# Fitting a minibinder to ferredoxin

The target site on ferredoxin mixes nonpolar side chains, exposed backbone groups and positively charged arginines. A binder has to cover the oily patches while compensating the polar groups for the water it displaces. Here an 88-residue minibinder faces that problem, mainly through its first two helices.

Target sequence: MAFQRVGLSTRLFDRRPAVVTWVQGRPVLVARVEGQLYAIEAVCAHMGCVLLTETDGYRAVCPAHGAAYDLRTGALLQPAAVHPERSCGESNLSLPLPTYPARDVDGFLEVDLGG

Starting binder: NLSADEAYLALHTLYQLGELMDSKDPEIRDVARRSFIENSASLLKNYGKLSPEVKKAYADKLKEVLKVISPDSEDYKIAKELIKIAEQ

All structures and effects below come from computational prediction and assessment of the interface, not from measurement. Each variant is built on the running best and compared with it. Mutations are always in the binder, and target residues are identified as such.

## Variant 1: Q16R, L20F, I28F

Q16, in helix 1, hydrogen-bonds to the backbone of target A18 and V20. L20 and helix 2's I28 rest against target R15 and its neighbours. With these mutations the modelled interaction gets weaker, and no reliable pose emerges. Added positive charge near target R16 or crowding by the rings could be responsible.

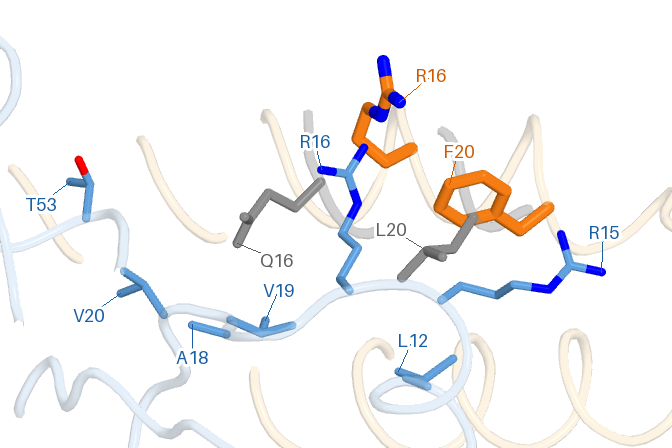
Q16R and L20F, laid onto the earlier pose near target L12, R15, R16 and V20, with old side chains gray, new ones orange and target residues blue. Here and below, any dashes link polar atoms that lie close in one sampled model; only those that persist from model to model count as bonds in the text.

## Variant 2: L9Q

L9, in helix 1, sits among target W22, P27, V43 and L51. Glutamine is predicted to diminish binding and leaves the placement uncertain. A polar amide is probably costly to bury in this nonpolar cluster.

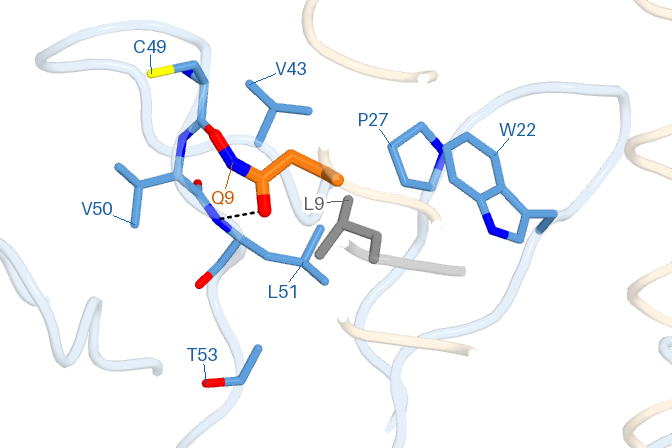
L9Q with target W22, P27, V43 and L51.

## Variant 3: T13M, Q16E, N39L

T13 and Q16 hydrogen-bond to the target backbone at V20, while helix 2's N39 bonds to target T21 and the W22 backbone. The modelled interaction weakens, without a dependable pose. Each mutation removes a side-chain hydrogen-bond donor, a plausible cost, though their effects cannot be separated.

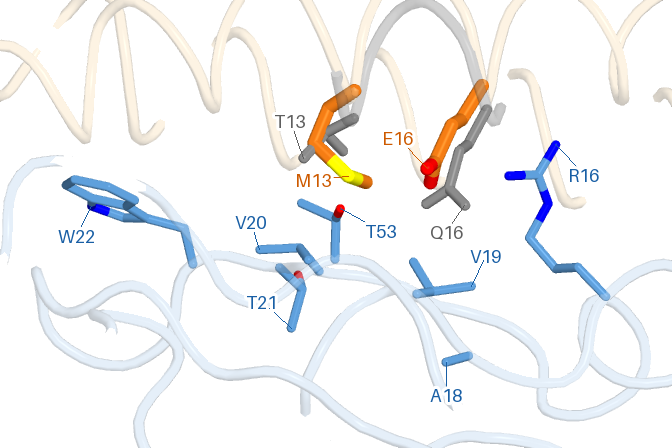
Q16E and T13M with target R16, A18, V20 and W22.

## Variant 4: L20R, D25T, S35H

L20 touches target L12, R15 and R16, and the loop residue D25 forms a salt bridge with target R15. In helix 2, S35 touches target L8 and bonds to the target S9 backbone. This combination is predicted to diminish binding, and its position is unresolved. Adding positive charge and removing negative charge beside arginines may contribute.

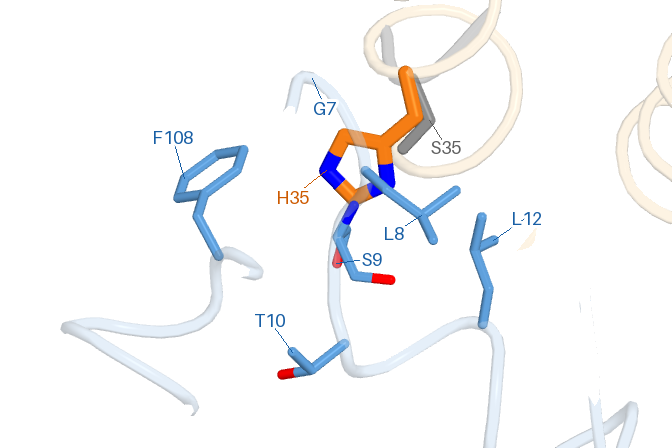
S35H, laid onto the earlier pose near target G7, L8 and S9.

## Variant 5: L43V

L43, in helix 2, lies against target W22. The modelled interaction gets weaker, with no trustworthy pose. Valine may be too short to reach the ring, and it also favors helices less than leucine does.

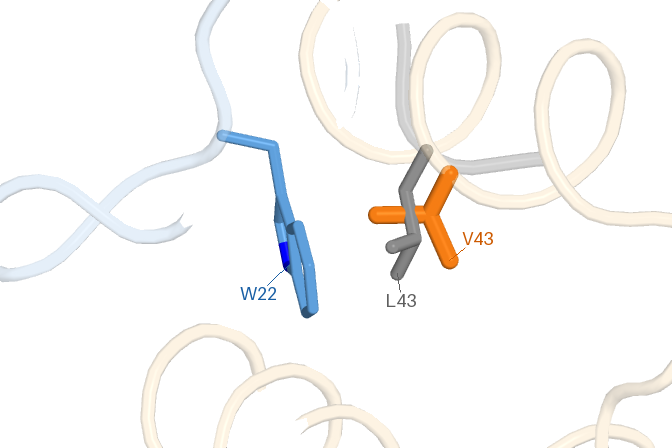
L43V beside target W22.

## Variant 6: D5N

D5, early in helix 1, touches target L51. Asparagine is predicted to boost binding. It keeps that contact and adds a hydrogen bond to the target G48 backbone, while binder T13 and L17 gain packing against target V20 and L8, respectively. The likely advantage is that a neutral amide can donate a hydrogen bond and is cheaper to bury than a carboxylate. D5N enters the running best.

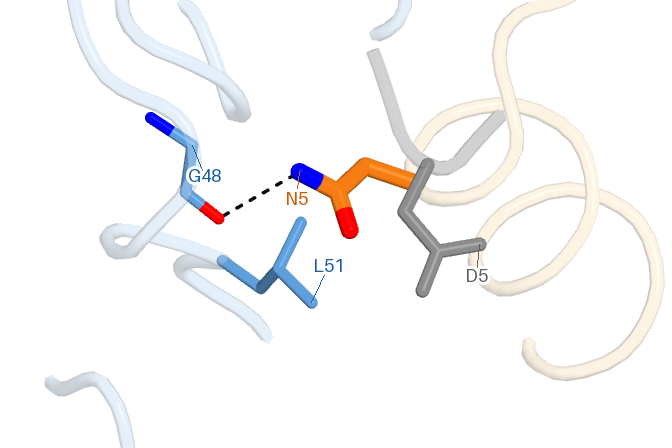
D5N with target G48 and L51.

## Variant 7: A4P, N5D, S35E

A4 has no consistent target contact, N5 bonds to the target G48 backbone, and S35 to that of target S9. The modelled interaction gets much weaker, and the binder cannot be placed reliably. Reversing D5N probably contributes, but proline may also distort helix 1, and glutamate may fit poorly where serine sat.

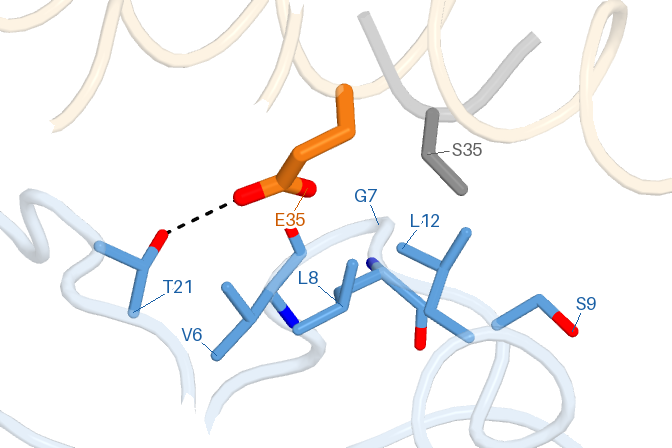
S35E with target G7, L8, S9 and T21.

## Variant 8: T13V

T13 touches target V20 and hydrogen-bonds to its backbone. Valine, similar in shape but lacking the hydroxyl, is predicted to diminish binding. It contacts target T21 and W22 without that bond, and binder N5 loses its contacts with target G48 and L51. The hydroxyl may help hold the whole helix in position.

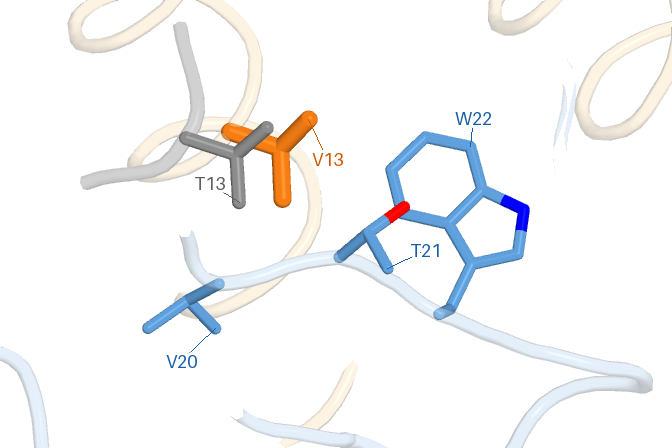
T13V with target V20, T21 and W22.

## Variant 9: L2M, E27T, Y47A

L2 touches target W22, helix 2's E27 forms a salt bridge with target R11, and the loop residue Y47 contacts target G25, including a backbone hydrogen bond. The modelled interaction weakens sharply, leaving no credible pose. Loss of the charge pair or the tyrosine could explain this, but no mutation is isolated.

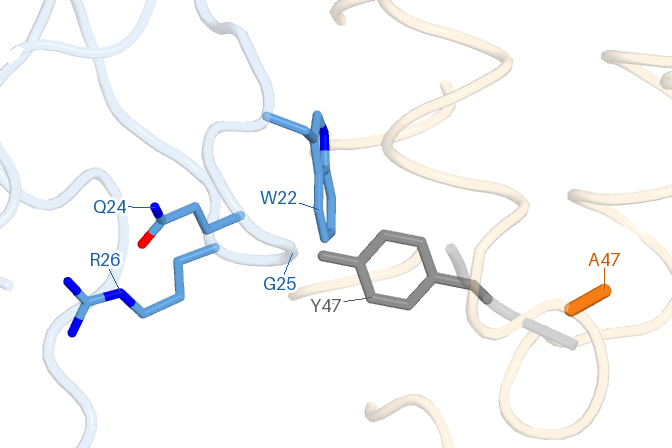
Y47A with target W22, Q24, G25 and R26.

## Variant 10: T13D

The running best still has T13 bonded to the target V20 backbone. Aspartate is predicted to diminish binding greatly, and the pose becomes uncertain. Polarity alone seems insufficient: like valine, charged aspartate has no side-chain donor, and it is also costly to strip of water.

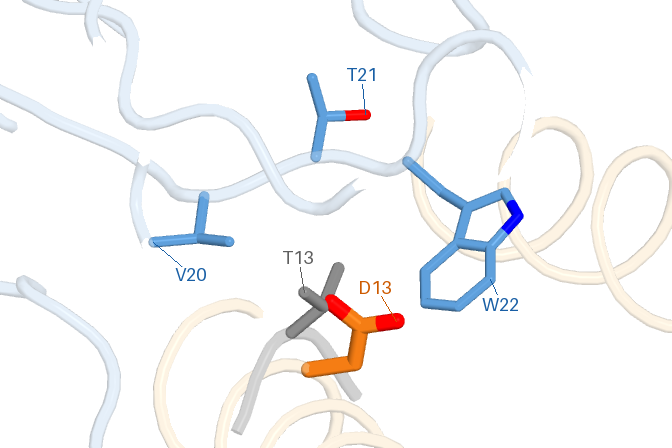
T13D with target V20, T21 and W22.

## Variant 11: E6Y, V31D, S35H

E6, in helix 1, touches target W22. V31, in helix 2, only grazes target S9, R11 and L12, and S35 bonds to the target S9 backbone. The modelled interaction gets stronger.

Y6 now spans target W22, P27 and V43. D31 hydrogen-bonds to target S9, touches target L12 and forms a salt bridge with target R11. H35 trades serine's backbone bond for a bond to target T21, and lies against target G7 and L8. A ring on a nonpolar patch and an acid beside an arginine both make chemical sense, but this variant cannot apportion credit. All three mutations enter the running best.

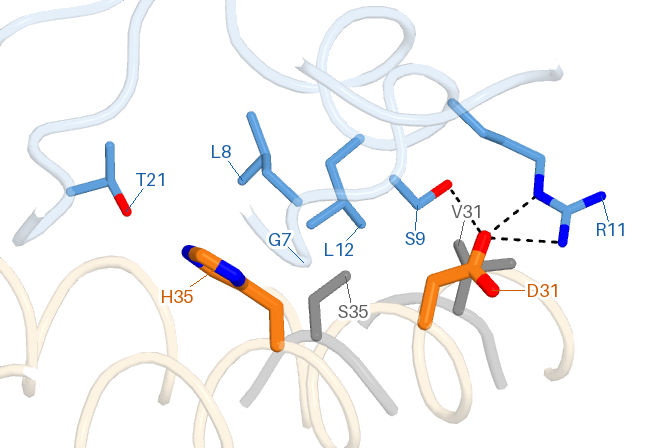
S35H and V31D with target G7, L8, S9, R11, L12 and T21.

## Variant 12: H35S

H35 contacts target G7, L8 and T21. Returning to serine is predicted to boost binding greatly. The bond to the target S9 backbone reappears, binder R34 gains contact with target F108, and binder E38 pairs with target R5. The smaller side chain probably lets helix 2 seat better.

The previous gain therefore seems to have come from E6Y, V31D or both, despite the histidine. The running best now carries N5, Y6, D31 and the original S35.

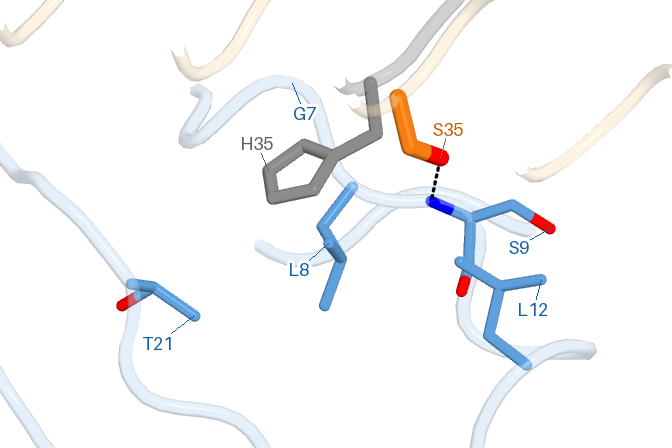
H35S with target G7, L8, S9 and T21.

## Variant 13: A32I

A32, in helix 2, makes only marginal contact with target L12. With isoleucine, the modelled interaction gets much weaker. I32 does pack against target L12, but binder I28 and D31 lose their contacts with it. The bulkier residue likely displaces its neighbours, so a new contact can be a net loss.

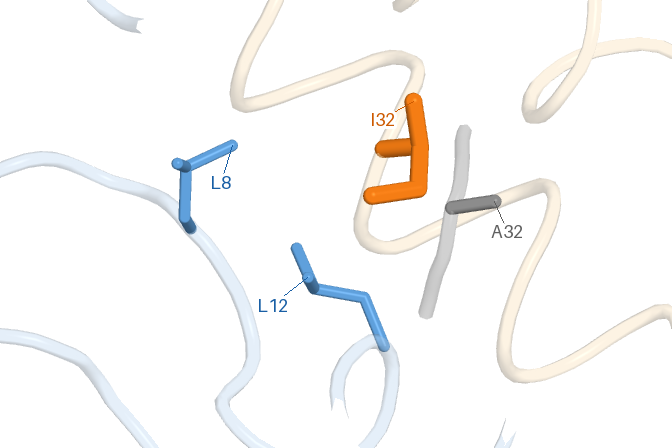
A32I with target L8 and L12.

## Variant 14: R34D

R34, in helix 2, rests on target F108. A large drop in binding is predicted. D34 has no stable target contact, and packing by binder Y6, D31 and S42 is partly lost. Arginine's long, flat-tipped cation probably suits the aromatic ring better than a short acid, which may also repel binder D31 and E38.

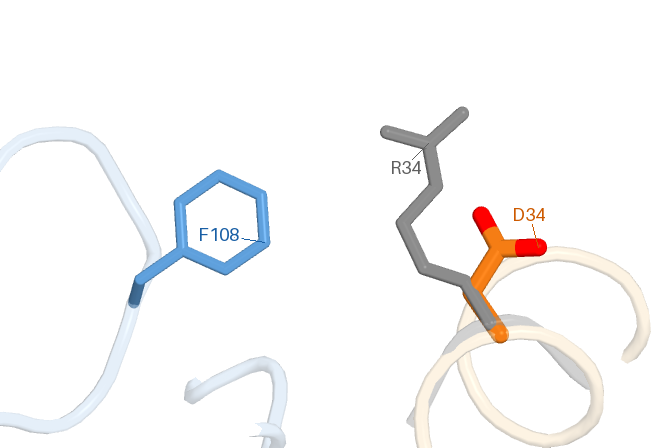
R34D beside target F108.

## Variant 15: T13V

In the present running best, T13 hydrogen-bonds to both target W22 and the target V20 backbone. This time the modelled interaction gets far weaker. V13 touches both residues but bonds to neither, and binder Q16 loses its bond to the target A18 backbone. Across both backgrounds, nonpolar packing appears unable to replace the hydroxyl.

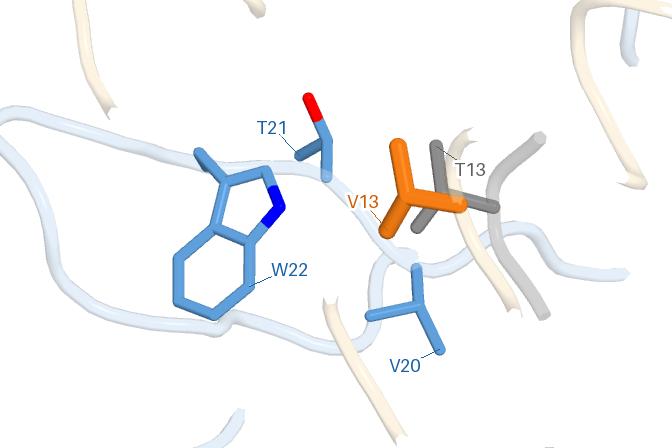
T13V with target V20, T21 and W22.

## Variant 16: E38N

E38, in helix 2, forms a salt bridge with target R5 and touches target G7. Predicted binding stays about the same. N38 gives up the salt bridge but hydrogen-bonds to the target G7 backbone, which may compensate. The running best keeps E38.

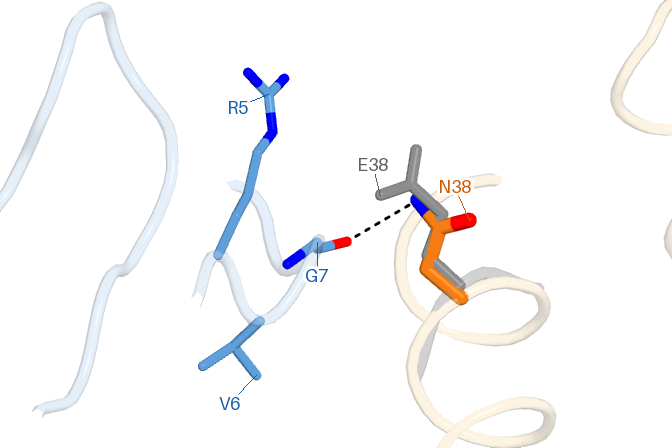
E38N with target R5, V6 and G7.

## What this target wants from a binder

The best design overall is variant 12, carrying D5N, E6Y and V31D. Its modelled interaction is much stronger than the starting design's, and its interface is predicted with confidence.

Final binder: NLSANYAYLALHTLYQLGELMDSKDPEIRDDARRSFIENSASLLKNYGKLSPEVKKAYADKLKEVLKVISPDSEDYKIAKELIKIAEQ

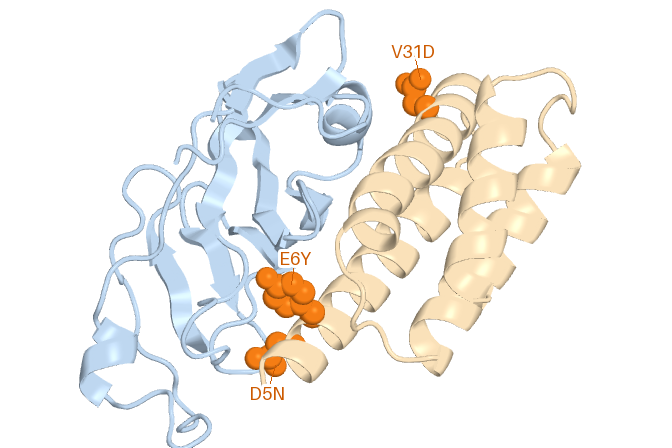
The final complex, with the target pale blue, the binder pale orange and side chains that differ from the start as orange spheres.

Around target W22, V43 and L51, the predictions favor nonpolar coverage by binder L9 and L43. Against the target backbone, they favor neutral hydrogen-bonding side chains: N5, T13 and S35. Binder Q16 and N39 play similar roles, though neither is tested alone.

Binder Y6 and D31 are favored as a pair, adding aromatic packing and a partner for target R11. Acids at binder positions 19, 25 and 27 also meet target arginines, but their individual value is unestablished, and position 38 tolerates an amide. Beside target F108, arginine at binder position 34 is preferred to aspartate.

The predictions argue against making position 9 polar, shortening L43, removing the T13 hydroxyl, or adding bulk at positions 32 and 35.